A leucine on a β-strand of the Halomonas phosphatase NudJ is the most distinctive residue of the site considered here, since several nonpolar side chains of the starting design, a 92-residue minibinder, gather around it. Nothing was measured in the laboratory: both the structures and the effects of the swaps come from computational prediction.

Target sequence: MSRWHPIVSVATVVERAGCYLMVEEDRGGPHTLFNQPAGHLEPGERIHDGALRELREETAWQVGITDYLGLYIYQAPDGKTFHSHGFHGMALAHLGNELDPAIRAVHWLSLDELETLEREDRMRSPLVMRRIRDAIAERFYPMDTIHER

Starting binder sequence: MLIRDGVPVDPKLVERFVAKIVEGRLKAVEKAKSIEDLREVVEFIELHFGGLKHFPNLMTALSVSKEVRENPTPESVVNFLESLLEAAKKEN

This leucine, target Leu92, meets binder Val9, Val14, Phe17 and Phe55. The site continues across the target strand running from Trp61 to Asp67 and ends at the helical residues His48, Met143 and Asp144. Each mutant is compared with the parent sequence, meaning the best design up to that point.

## M1R+F17M

Binder Met1 rests against target Val106, while Phe17, in the binder's first helix, covers target Gly64, Thr66, Met90 and Leu92. With both replaced, the modelled interaction gets weaker. The mutant cannot be placed reliably on the target. A flexible methionine may fill the space above Gly64 less well than a flat ring, although the arginine could also contribute.

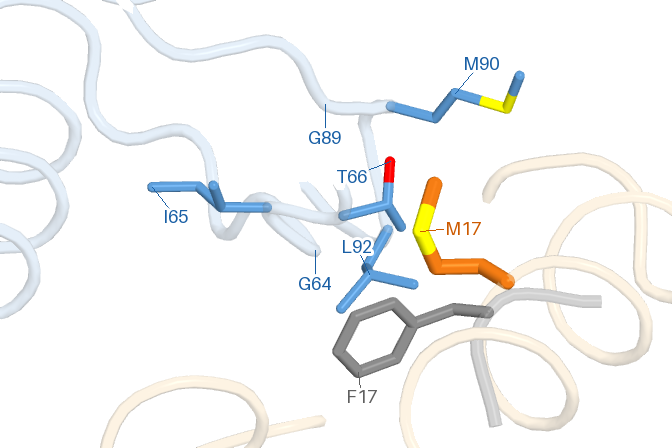
The F17M swap beside target Gly64, Thr66, Met90 and Leu92, with the old side chain in gray, the new one in orange and target residues in blue. Only one of the repeated predictions is pictured each time, with dashes for its possible hydrogen bonds; only those that persist from model to model count as bonds in the text.

## V9L+L13K

Val9, on the binder's second strand, lies against target Trp61 and Leu92; Leu13, in its first helix, grazes target Arg16, Met90, Ala91 and Leu92. The pair is predicted to be severely damaging, and no dependable binding mode emerges. Extra bulk at position 9, a charge near the nonpolar patch, or both could be responsible.

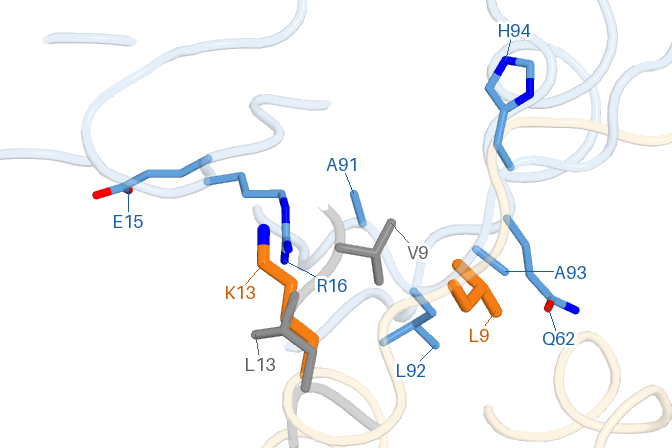
The V9L+L13K mutant superposed on the parent's pose, near target Arg16, Gln62, Leu92 and His94.

## V9R+F17L

Binder Val9 and Phe17 share target Leu92, with the valine also reaching Trp61 and the ring Gly64, Thr66 and Met90. Computed binding goes down sharply when they are swapped together. The binder's position is uncertain, but arginine is probably a poor match for this hydrophobic surface, and leucine offers less area than phenylalanine.

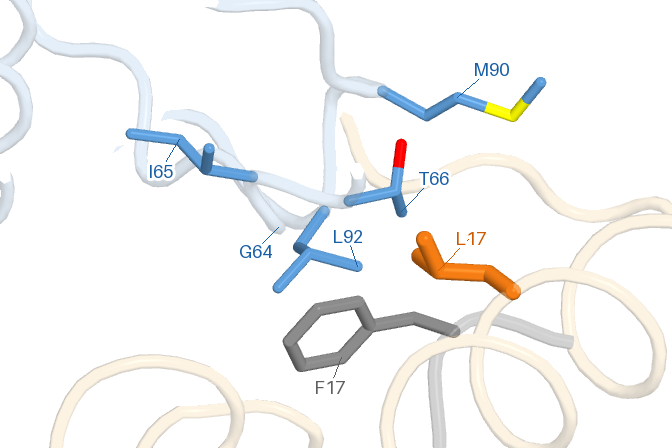
The F17L swap with target Gly64, Ile65, Thr66, Met90 and Leu92.

## K53A

Lys53, in the loop after the binder's second helix, only brushes target Gln62. Alanine is predicted to be tolerated, with no clear gain, and is not carried forward. It makes no stable target contact, while binder Leu47 acquires a backbone hydrogen bond to target His48. The lysine side chain appears to contribute little.

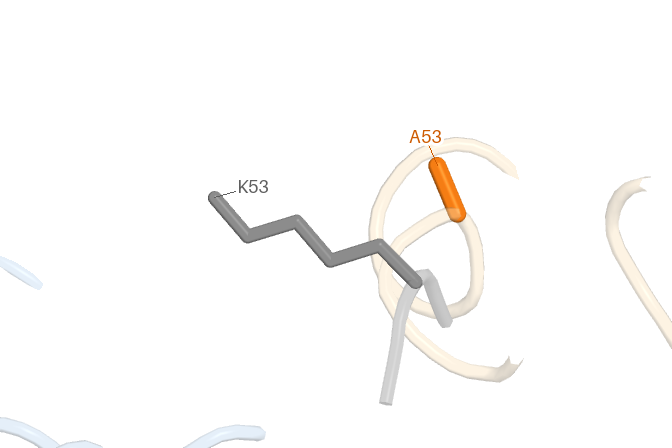
The K53A swap, with no target residue near enough to be shown.

## F17H+F55W

Binder Phe17 spans target Gly64, Thr66, Met90 and Leu92, and the binder's loop residue Phe55 also leans on Leu92. The modelled interface deteriorates greatly, leaving no trustworthy arrangement of the chains. Both replacements are aromatic, so a ring alone seems insufficient: histidine may be too small and polar, or tryptophan too large.

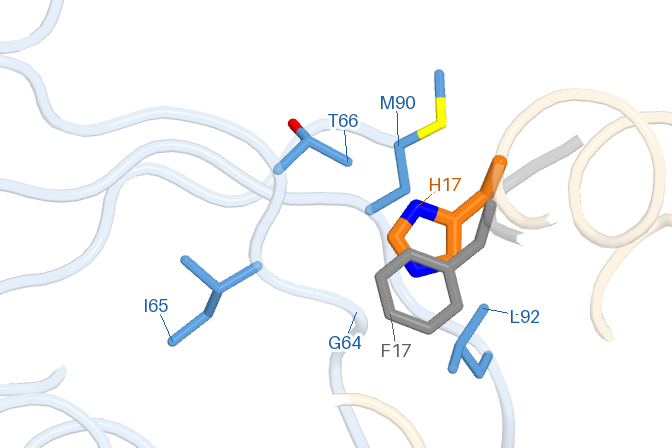
The F17H swap next to target Gly64, Thr66, Met90 and Leu92.

## L13A+V14L

In the binder's first helix, Leu13 skims target Arg16 and Met90 through Leu92, while Val14 sits against Leu92. Here the modelled interaction gets much stronger, and the mutant becomes the parent sequence.

Ala13 now fits against target Leu92, which Leu14 touches only lightly. Binder Leu52 also reaches Leu92, and binder Val7 gains a backbone hydrogen bond to target Arg16, although binder Gly51 loses its bond to target Gln62. A smaller residue at position 13 may let the helix settle more favorably, but neither swap is tested alone.

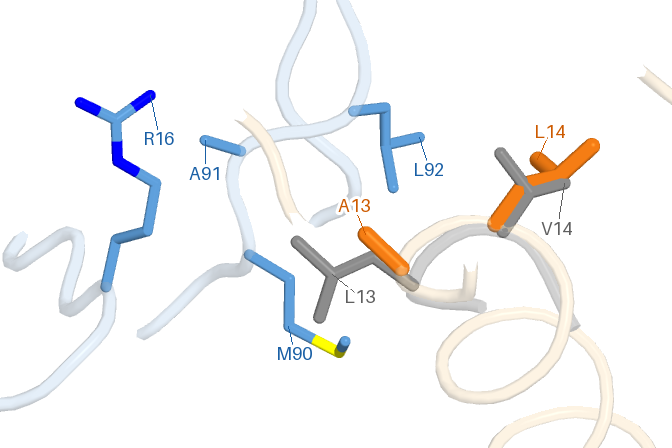
The L13A+V14L swaps with target Arg16, Met90, Ala91 and Leu92.

## I21V

Further along the same helix, binder Ile21 makes marginal contact with target Ile65. Computed binding is essentially unchanged by valine, and the parent sequence stays. Val21 has no persistent partner on the target, which suggests that the original contact matters little.

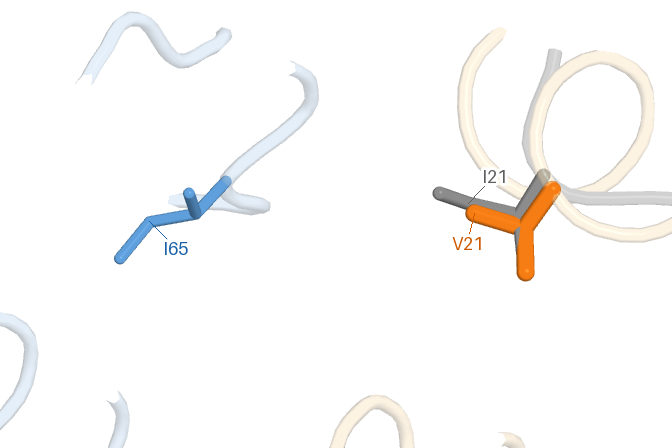
The I21V swap beside target Ile65.

## P8W+L14W

Pro8, on the binder's second strand, lies at the fringe of target Arg16, and binder Leu14 at the fringe of target Leu92. Tryptophan at both positions is predicted to destabilize the complex markedly.

The binder shifts: Trp14 rests on target Leu92, and the backbones of binder Trp8 and Asp10 hydrogen-bond to those of target His94 and Leu92, respectively. Meanwhile binder Val7 leaves target Arg16, and binder Val9 leaves target Trp61. Accommodating the large indoles probably costs more than the new contacts return.

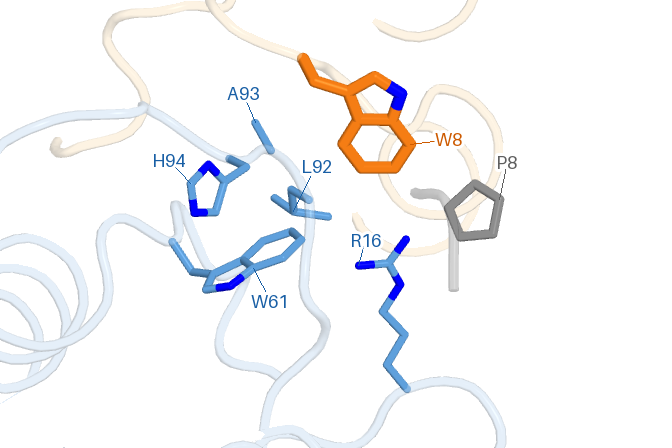
The P8W swap, with the parent binder superposed on the new pose, near target Arg16, Trp61, Leu92 and His94.

## L52D

The binder's loop residue Leu52 lies against target Gln62 and Leu92. With aspartate in its place, computed binding goes down steeply. Asp52 keeps contact with Gln62 and hydrogen-bonds to it but no longer reaches Leu92, and binder Val7 loses its bond to target Arg16. The new hydrogen bond apparently cannot pay for the lost nonpolar contact and for partly stripping water from a carboxylate.

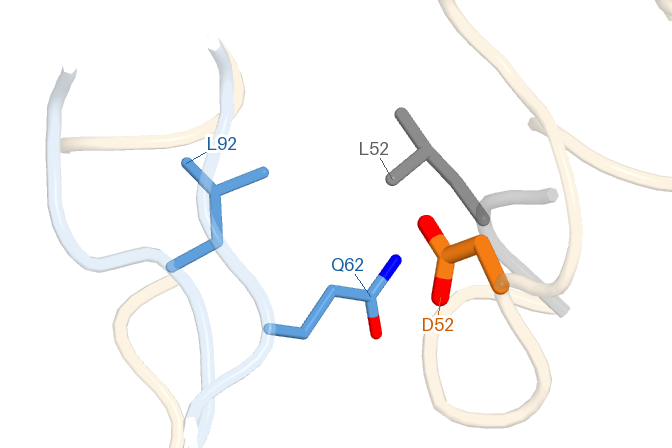
The L52D swap with target Gln62 and Leu92.

## L52E

The same binder leucine, in contact with target Gln62 and Leu92, is exchanged for the longer acid. The modelled interface deteriorates, though less than with aspartate. Glu52 hydrogen-bonds to Gln62 without covering Leu92, and binder Leu47 parts from target His48. Together the two acids suggest that this position benefits more from hydrophobic bulk than from a polar bond.

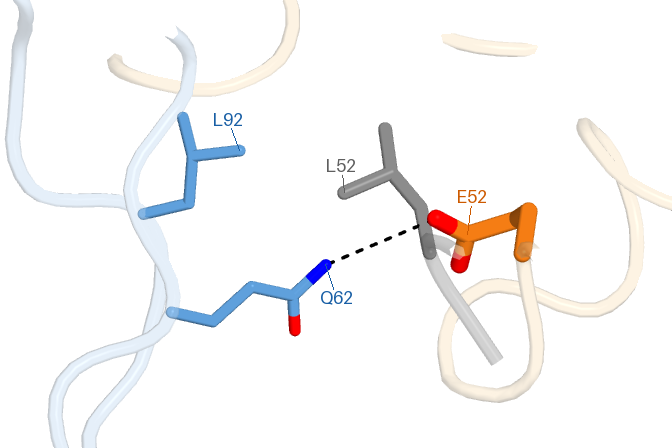
The L52E swap beside target Gln62 and Leu92.

## I3K+L52V

Ile3, on the binder's first strand, has only glancing contact with target Val106, His107 and Leu109, whereas binder Leu52 is seated on target Gln62 and Leu92. This combination is predicted to be damaging. Lys3 finds no regular partner, and Val52 scarcely reaches Gln62 and Leu92. Valine is plausibly too short, though an effect of the lysine cannot be excluded.

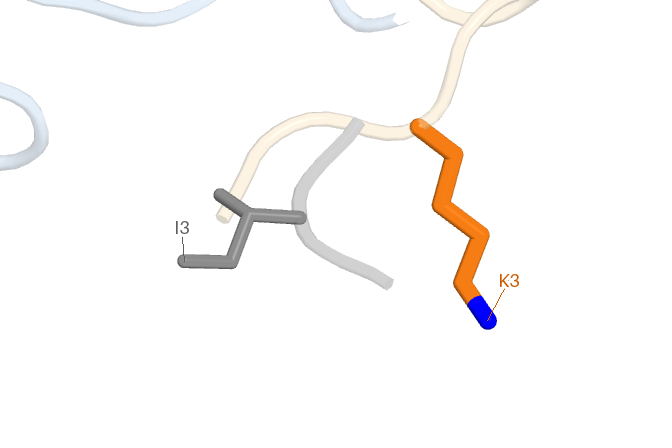
The I3K swap, with the parent binder superposed on the new pose and no target residue close enough to draw.

## H48S+N57E

Binder His48, in the second helix, abuts target Met143, while Asn57, in the binder's third helix, has no consistent target contact. The modelled interface improves, and both swaps enter the parent sequence.

Ser48 only grazes Met143, and Glu57 remains free of the target. Binder Leu47 now meets target Met143, binder Phe17 extends to target Ile65, and binder Val9 reaches target Ala93. The salt bridges from binder Arg25 and Glu40 to target Asp144 and Arg149, respectively, are lost. The smaller serine may allow closer nonpolar packing, but its effect cannot be separated from that of the added charge.

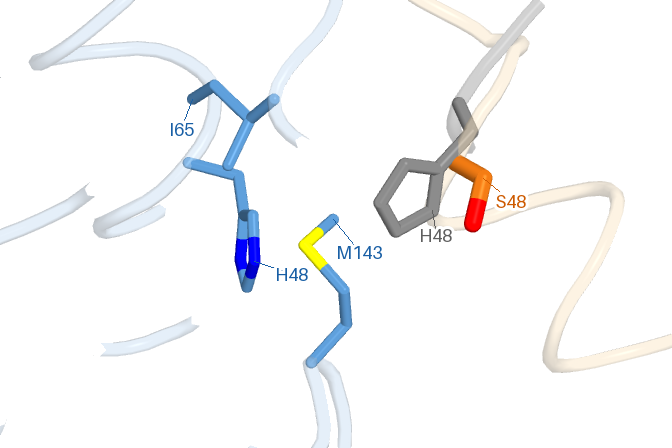
The H48S swap with target His48, Ile65 and Met143.

## L52M+H54L

Within the binder loop, Leu52 contacts target Gln62 and Leu92, and His54 contacts target Ala93 and Leu95. The modelled interaction gets weaker in this mutant. Met52 retains only Leu92, and Leu54 only Leu95. Binder Lys20 and Arg25 form salt bridges with target Asp67 and Asp144, but binder Val9, Ala13 and Leu47 lose their respective contacts with target Ala93, Leu92 and Met143. Shape, as well as hydrophobicity, seems to matter in this loop.

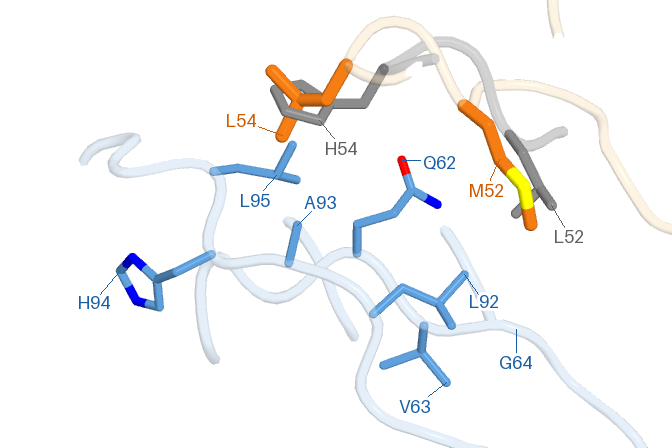
The L52M+H54L swaps near target Gln62, Leu92, Ala93 and Leu95.

## G51Y

Binder Gly51, in the same loop, lies just within reach of target Leu52 and Gln62. Tyrosine here is predicted to destabilize the complex. Its ring lies against target His48 and Leu52, and it hydrogen-bonds to the backbone of target Val63. However, the same salt bridges appear and the same nonpolar contacts vanish as in the preceding mutant. The ring may wedge the binder out of position, or the loop may need glycine's conformational freedom.

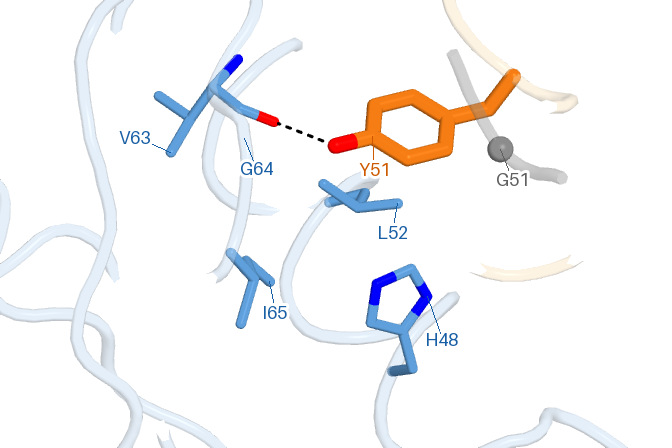
The G51Y swap with target His48, Leu52 and Val63.

## F17Y+L26K

Binder Phe17 now covers target Gly64, Ile65, Thr66, Met90 and Leu92, while Leu26, in the same helix, has no lasting target contact. Computed binding goes down with these swaps. Tyr17 keeps all the ring's partners except Ile65, and Lys26 gains none. Binder Val9 loses target Ala93, and binder Leu47 loses target Met143 and Asp144. The hydroxyl may be awkward to bury, or the lysine may disturb the binder's own fold.

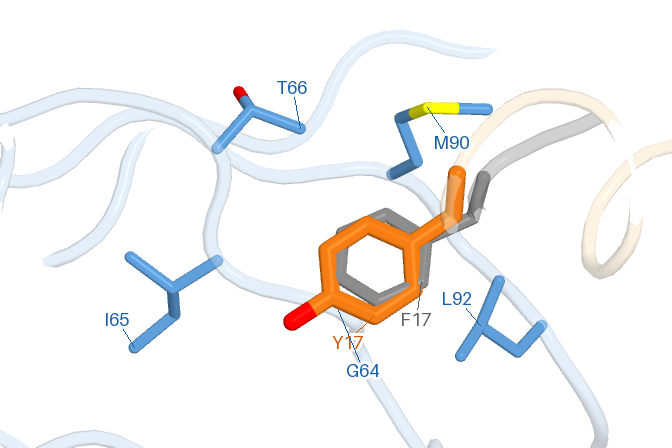
The F17Y swap beside target Gly64, Ile65, Thr66, Met90 and Leu92.

## K12E

Lys12, early in the binder's first helix, makes no sustained contact with the target. Reversing its charge is predicted to be advantageous, and the swap is kept.

Glu12 does not engage the target either, yet the binder shifts. The backbones of binder Pro8 and Asp10 pair with those of target His94 and Leu92, and binder Met1 takes over from Val9 at target Trp61. Binder Ala13 and Leu47 let go of target Leu92 and Met143, respectively. The contacts do not readily explain the gain, since similar backbone pairing occurs in P8W+L14W; an indirect electrostatic effect is possible.

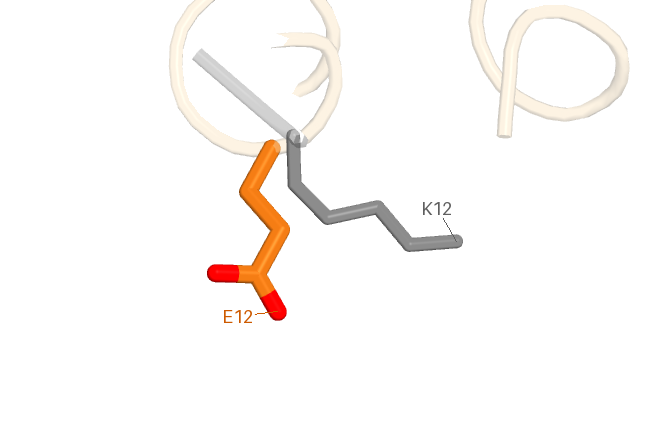
The K12E swap, with no target residue within drawing range.

## The resulting design and its interface

The best design of the series carries K12E+L13A+V14L+H48S+N57E. Its interface is predicted with confidence, and its modelled interaction is much stronger than that of the starting design.

Final binder sequence: MLIRDGVPVDPEALERFVAKIVEGRLKAVEKAKSIEDLREVVEFIELSFGGLKHFPELMTALSVSKEVRENPTPESVVNFLESLLEAAKKEN

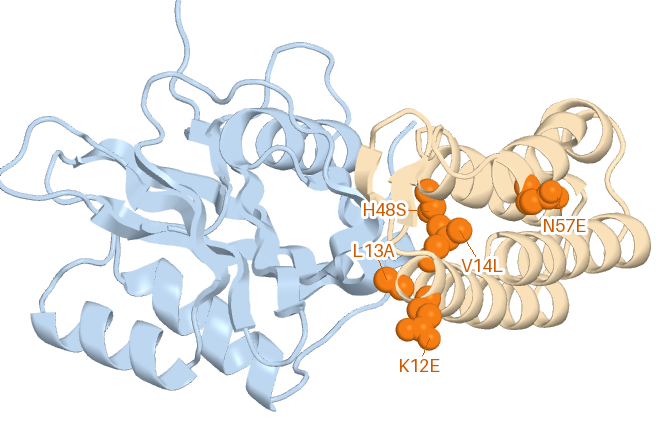
The whole final complex, with the target in pale blue, the binder in pale orange and the side chains that differ from the start as orange spheres.

The predictions favor a binder that surrounds target Leu92 with closely fitted nonpolar side chains. Phenylalanine at binder position 17 spans this leucine and target Gly64 through Thr66, and every mutant replacing it fares worse, though each also carries a second swap. Leucine at binder position 52 has the most direct support, and binder Phe55 completes the cluster, with Val9 alongside on target Ala93. Small residues at binder positions 13 and 48 accompany gains as members of paired swaps, and glycine is preferred to tyrosine at 51.

Around this core, the final model pairs the backbone at binder positions 8 and 10 with the target strand. It places binder Phe44 against target Met143 and Asp144 and binder Leu47 against target His48, with binder Lys20 and Arg25 bridging to target Asp67 and Asp144. Those salt bridges also appear in poorer mutants, so they do not seem to compensate for a worse fit. The predictions argue against acids at binder position 52 and, less directly, against positive charge at 9 or 13 and large rings at 8 or 14. Above all, they disfavor swaps that win a local hydrogen bond by giving up a well-fitted nonpolar side chain beside target Leu92.